# Fitting an antibody to nuclear transport factor 2

This site on trypanosomatid nuclear transport factor 2 poses a problem of mixed chemistry. Aromatic and aliphatic side chains lie among glutamines and charged residues, spread over helices, strands and loops. An antibody Fv has to cover the greasy parts without stranding polar groups away from water. The structures and effects described here are a model's predictions, plausible but unmeasured.

Target: MSFQEIGTGFIRQYYEFFSKNRTQLAGVYRPTSLMTWVGEQIQGGENIMARFANLSFDEALFKTEDIDCHPSLSGGVLVVVNGEVLLKGESHPLKFNDVFHLAQEGSQWYISNQIFRIVGGGGH

Starting Fv: VH: QVQLVQSGAEVKKPGSSVKVSCKASGYTFSSYAISWVRQAPGQGLEWIGGIQSYDGKANYNAKFQGRVTITVDKSTTTAYMELSSLRSEDTAVYFCARKTIYLKNYGMDVWGQGTTVTVSS VL: DIQMTQSPSSLSASVGDRVTITCKASQSISYYLAWYQQKPGKAPKFLIYAASSLESGVPDRFSGSGSGTDFTLTISSLQPEDFATYFCQQNYTDFFTFGQGTKLEIK

H: and L: mark the binder's heavy and light chains, each numbered sequentially, and target residues have no prefix. At the start, CDR-H3 lies between the target's helices and the strand carrying Trp109, flanked by CDR-H1, CDR-H2 and CDR-L3. Each trial modifies the template, meaning the best design so far.

## Trial 1: H:Tyr102→Val

H:Tyr102→Val is predicted to bind far more loosely than the template. This CDR-H3 tyrosine rests against Gly9, Phe10, Gln13 and Trp109 and hydrogen-bonds to the backbone of Ile6 and Phe10. Valine keeps only Phe10 and Gln13, probably because it is too short to span the site. New contacts from H:Ser30 and H:Ser31 do not compensate.

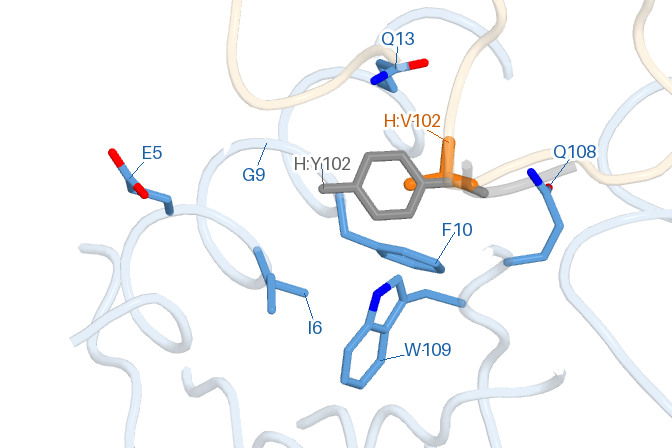
H:Tyr102→Val, old side chain gray and new orange, with target Ile6, Gly9, Phe10, Gln13 and Trp109 in blue. Dashes in these pictures mark polar contacts in a single prediction; only those that persist from model to model count as bonds in the text.

## Trial 2: H:Tyr102→Trp + L:Tyr49→Arg

Modeled here is H:Tyr102→Trp + L:Tyr49→Arg, which appears to impair binding severely. The variant cannot be placed reliably, so its contacts are unknown. The indole may be too bulky for the tyrosine's space, or arginine may suit Gln24 less than the framework ring that lay against it.

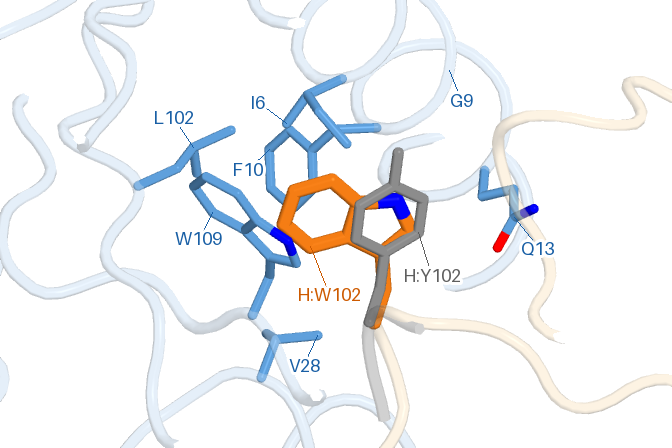
H:Tyr102→Trp with target Ile6, Gly9, Phe10, Gln13 and Trp109.

## Trial 3: H:Tyr102→Gln + H:Lys104→Ser

With H:Tyr102→Gln + H:Lys104→Ser in place, the binder is expected to fall far short of the template. The ring goes, along with a CDR-H3 lysine that lies against Arg30 and Gln108 and forms a salt bridge with Glu105. Either loss could be responsible, and no dependable structure emerges.

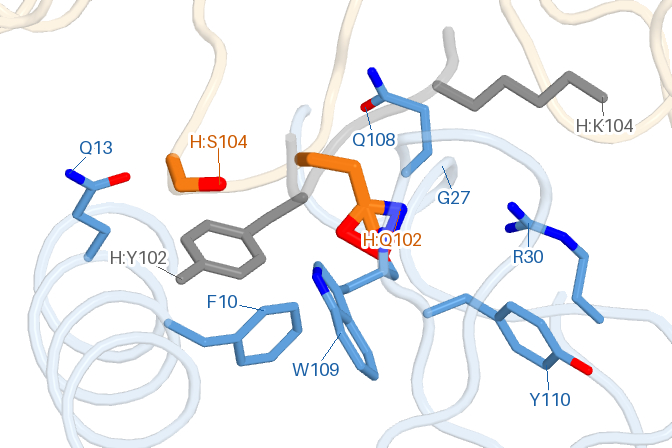
H:Tyr102→Gln + H:Lys104→Ser with target Phe10, Gln13, Arg30, Gln108 and Trp109.

## Trial 4: H:Gln52→Leu

Against the template, H:Gln52→Leu raises predicted affinity and is carried forward. Both side chains lean on Ser107 from CDR-H2, so the contacts alone do not explain the gain. Leucine may cover that surface without the cost of burying an unpaired amide.

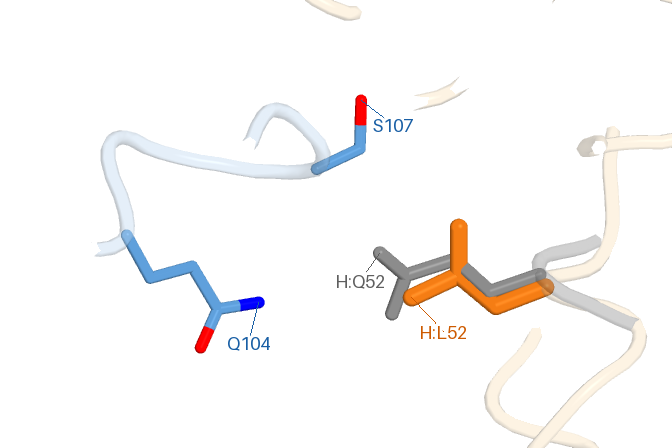
H:Gln52→Leu with target Gln104 and Ser107.

## Trial 5: H:Lys104→Leu + L:Glu55→His

The takeaway for H:Lys104→Leu + L:Glu55→His is that modeled binding deteriorates sharply. The bound arrangement becomes uncertain. Leucine cannot pair with Glu105, while L:Glu55 in CDR-L2 has no stable target contact to lose. That makes the lysine change the likelier cause, though the histidine could act indirectly.

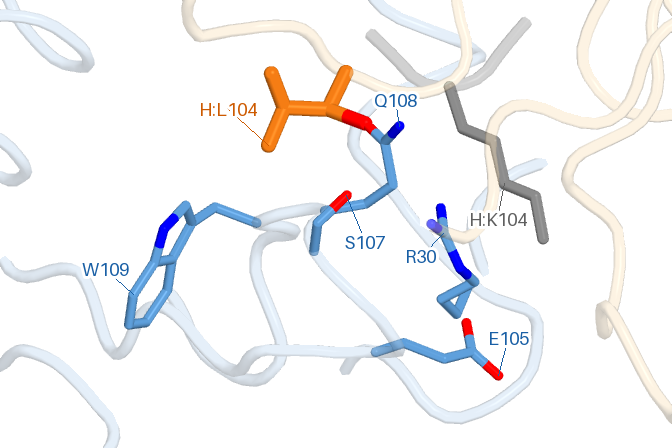
H:Lys104→Leu with target Arg30, Glu105 and Gln108.

## Trial 6: H:Ser31→Arg + L:Asp94→Ile

H:Ser31→Arg + L:Asp94→Ile is computed to be much looser than the template. In CDR-L3, L:Asp94 hydrogen-bonds to the side chain and backbone of Ser107, which an isoleucine side chain cannot do. In CDR-H1, H:Ser31 only grazes Gly9 and Gln13, where arginine might crowd the helix. Without a trustworthy pose, both explanations remain guesses.

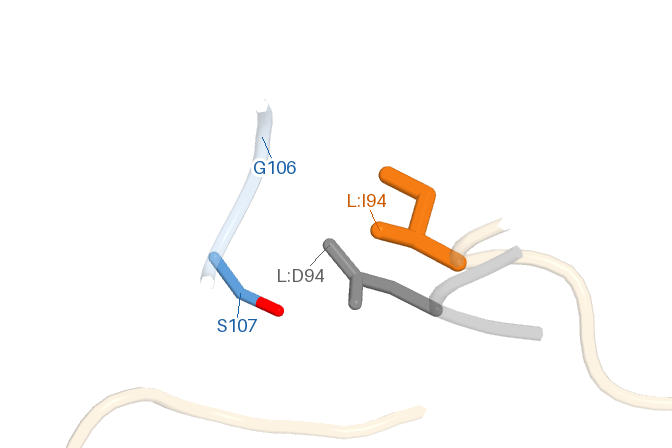
L:Asp94→Ile with target Gly106 and Ser107.

## Trial 7: H:Ile101→Ser + L:Asp94→Thr

In the model, H:Ile101→Ser + L:Asp94→Thr appears to weaken binding greatly, leaving no well-defined complex. H:Ile101 in CDR-H3 pairs its backbone with that of Trp109 and also packs against that residue. Serine could keep the pairing but offers little nonpolar surface, and threonine may not reproduce the aspartate's bonds to Ser107.

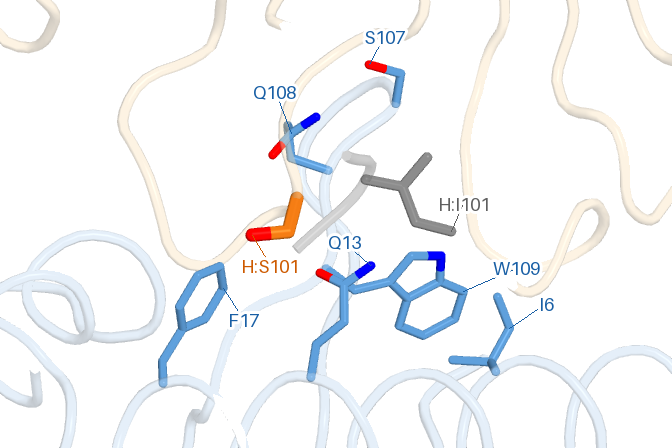
H:Ile101→Ser, laid onto the earlier design's pose, with target Ile6, Gln108 and Trp109.

## Trial 8: H:Tyr102→Phe + H:Asn105→Asp

Carrying H:Tyr102→Phe + H:Asn105→Asp, the binder is predicted to outperform the template, and replaces it. Phenylalanine gives up the hydroxyl's bonds to the helix backbone but keeps the ring's packing and extends it to Ile6. H:Ser30 also settles against Glu5.

The asparagine skims Ala26 and Gly27, and the aspartate only Gly27. The hydroxyl therefore looks dispensable, although neither change can claim the gain alone.

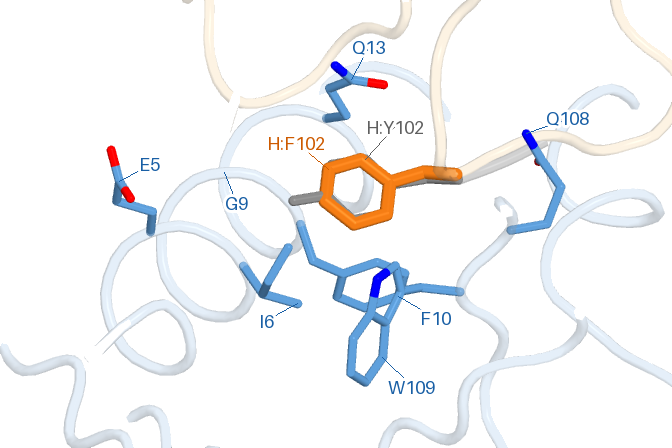
H:Tyr102→Phe with target Ile6, Gly9, Phe10, Gln13 and Trp109.

## Trial 9: H:Tyr106→His + H:Met108→Leu

With the template as baseline, H:Tyr106→His + H:Met108→Leu leaves predicted affinity about level, and the pair is not kept. Histidine brushes Gln24 as tyrosine does, and neither residue at H:108 steadily engages the target. This end of CDR-H3 seems peripheral enough to tolerate both changes.

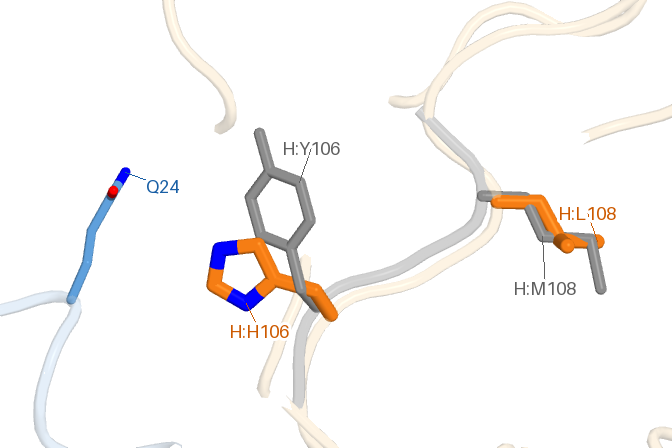
H:Tyr106→His + H:Met108→Leu with target Gln24.

## Trial 10: H:Tyr32→Ile + H:Tyr54→Asn

For H:Tyr32→Ile + H:Tyr54→Asn, the upshot is a steep fall in computed binding, with no convincing placement on the target. H:Tyr32 in CDR-H1 now scarcely reaches Gln13, whereas H:Tyr54 in CDR-H2 covers Ser2 and Ile6 and hydrogen-bonds to Gln104 and Trp109. Asparagine is probably too short to do both jobs, though its effect is not isolated.

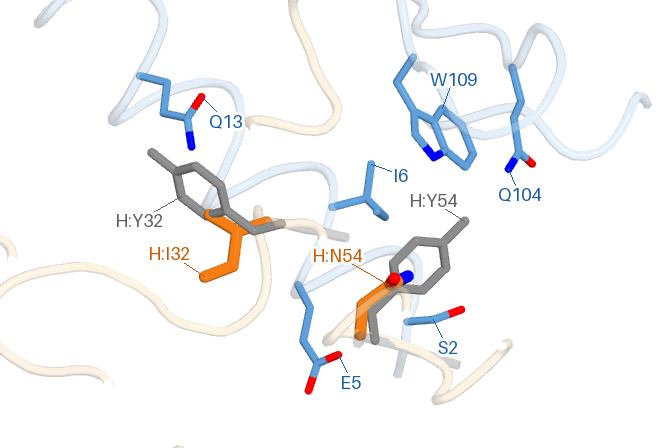
H:Tyr32→Ile + H:Tyr54→Asn with target Ser2, Ile6, Gln13, Gln104 and Trp109.

## Trial 11: H:Ser30→Gly + H:Phe102→Leu

H:Ser30→Gly + H:Phe102→Leu is expected to hold the target far more loosely than the template does. Its geometry is unresolved. Leucine is hydrophobic but lacks the flat face that phenylalanine presents to the helix and Trp109, so shape may matter. Glycine also removes the CDR-H1 side chain beside Glu5 and could loosen that loop.

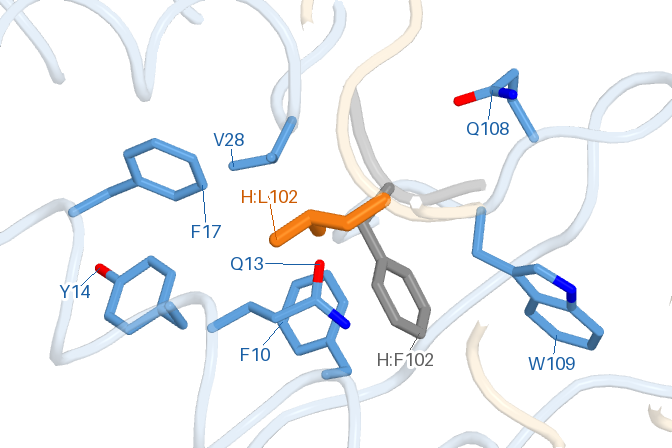
H:Phe102→Leu with target Phe10, Gln13, Phe17 and Trp109.

## Trial 12: H:Asp105→Leu + L:Asp94→Thr

With H:Asp105→Leu + L:Asp94→Thr, the modeled binder underperforms the template by a wide margin. Leucine makes fuller contact with Ala26 and Gly27, and H:Tyr54 gains packing against Trp109, but H:Leu103 loses Gly27. Threonine drops the hydrogen bonds to Ser107 and hardly reaches it. The added packing apparently cannot repay these losses.

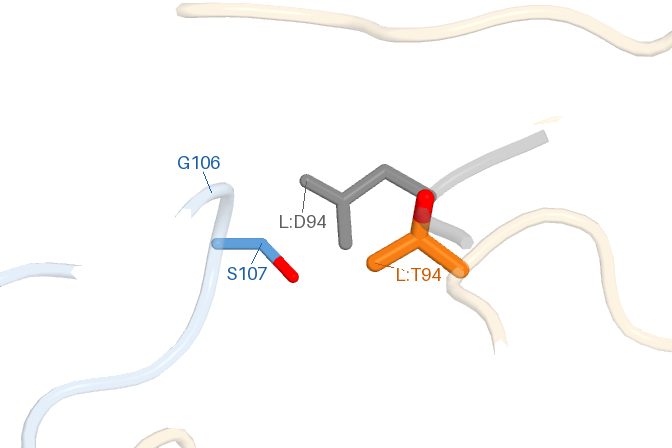
L:Asp94→Thr with target Gly106 and Ser107.

## Trial 13: H:Thr100→Asn + H:Tyr106→His

Relative to the template, H:Thr100→Asn + H:Tyr106→His raises computed affinity, and both CDR-H3 changes are kept. Asparagine preserves threonine's hydrogen bond to Gln13 and its main-chain bond to Gln108. Histidine now sits snugly against Gln24, while hydrogen bonds from L:Tyr49 to Gln24 and from the H:Leu103 backbone to Gln108 disappear.

The same histidine brings no gain alongside H:Met108→Leu in trial 9. That hints at the asparagine or the combination, but the contacts offer no clear reason.

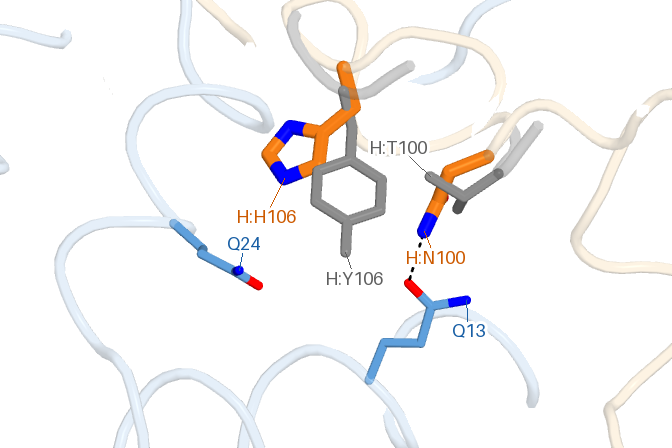
H:Thr100→Asn + H:Tyr106→His with target Gln13 and Gln24.

## Trial 14: H:Thr28→Trp + H:Leu103→Tyr

The verdict on H:Thr28→Trp + H:Leu103→Tyr is that predicted binding deteriorates badly, and the pose is unreliable. Tryptophan removes the CDR-H1 hydroxyl that bonds to Arg12. In CDR-H3, H:Leu103 fits against Phe17 and Gly27, where a longer, polar-tipped ring may not have room.

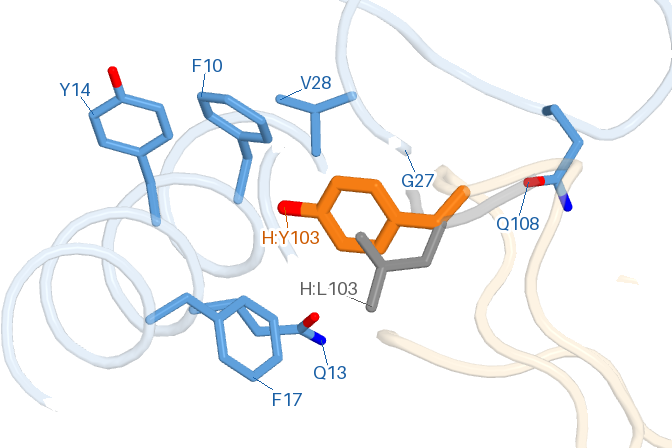
H:Leu103→Tyr, laid onto the earlier design's pose, with target Phe17, Gly27 and Val28.

## Trial 15: L:Tyr49→Phe

L:Tyr49→Phe is predicted to be practically indistinguishable from the template and is not adopted. This framework ring goes from glancing contact to packing against Gln24, and H:His106 gains a hydrogen bond to the same residue. Either ring seems to serve here.

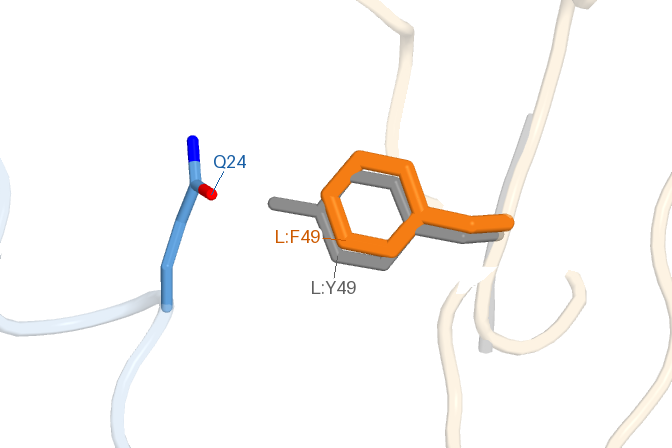
L:Tyr49→Phe with target Gln24.

## Trial 16: H:Ile101→Phe + L:Asp94→Gly

As modeled, H:Ile101→Phe + L:Asp94→Gly appears to impair binding heavily. Phenylalanine keeps the backbone pairing and packing with Trp109 and adds Ile6, but glycine lets go of Ser107. H:Thr28 also loses Arg12, H:Ser30 loses Glu5, and H:Tyr54 loses Gln104. Such scattered losses suggest that the Fv shifts, whether from the larger ring, the missing aspartate or both.

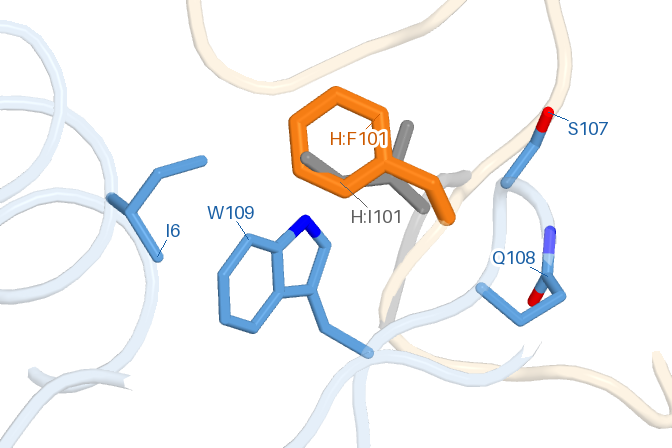
H:Ile101→Phe with target Ile6, Ser107, Gln108 and Trp109.

## H:Gln52→Leu + H:Thr100→Asn + H:Tyr102→Phe + H:Asn105→Asp + H:Tyr106→His

The best design is the template from trial 13, which carries these changes. It is predicted to bind far better than the starting Fv, with a confidently modeled interface.

Final Fv: VH: QVQLVQSGAEVKKPGSSVKVSCKASGYTFSSYAISWVRQAPGQGLEWIGGILSYDGKANYNAKFQGRVTITVDKSTTTAYMELSSLRSEDTAVYFCARKNIFLKDHGMDVWGQGTTVTVSS VL: DIQMTQSPSSLSASVGDRVTITCKASQSISYYLAWYQQKPGKAPKFLIYAASSLESGVPDRFSGSGSGTDFTLTISSLQPEDFATYFCQQNYTDFFTFGQGTKLEIK

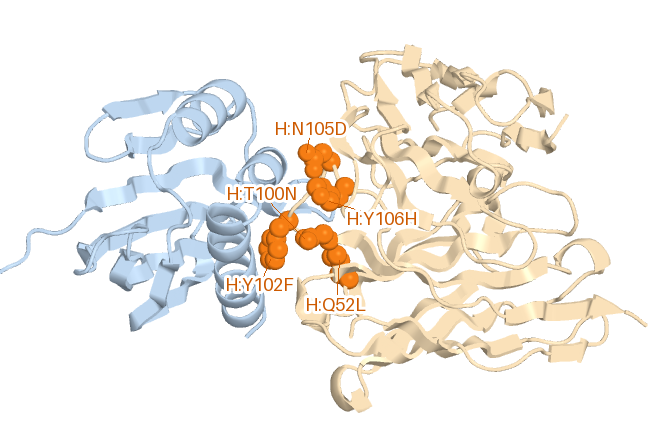
The whole final complex, target pale blue and binder pale orange, with side chains that differ from the start as orange spheres.

## What this target wants from a binder

The predictions favor a hydrophobic CDR-H3 core of closely matched size. H:102 does best with a six-membered aromatic ring against Gly9, Phe10 and Trp109, phenylalanine in the best design. Valine fares poorly there, as do variants containing tryptophan, glutamine or leucine. On either side, the models prefer aliphatic residues: H:Ile101 against Trp109, and H:Leu103 against Phe17 and Gly27.

Around that core, they favor keeping specific polar partners: H:Lys104 with Glu105, L:Asp94 with Ser107, H:Tyr54 with Gln104 and Trp109, and H:Asn100 with Gln13. H:Thr28 with Arg12 and the unvaried framework H:Lys74 with Glu5 complete the rim. Most of these preferences are inferred from paired changes, whereas leucine at H:52 is supported on its own.

The predictions argue against removing the charge at H:104 or L:94, markedly shrinking or enlarging the core side chains, or trading the Ser107 hydrogen bonds for packing elsewhere. They leave room for conservative changes near Gln24 and favor modest adjustments that preserve the existing fit.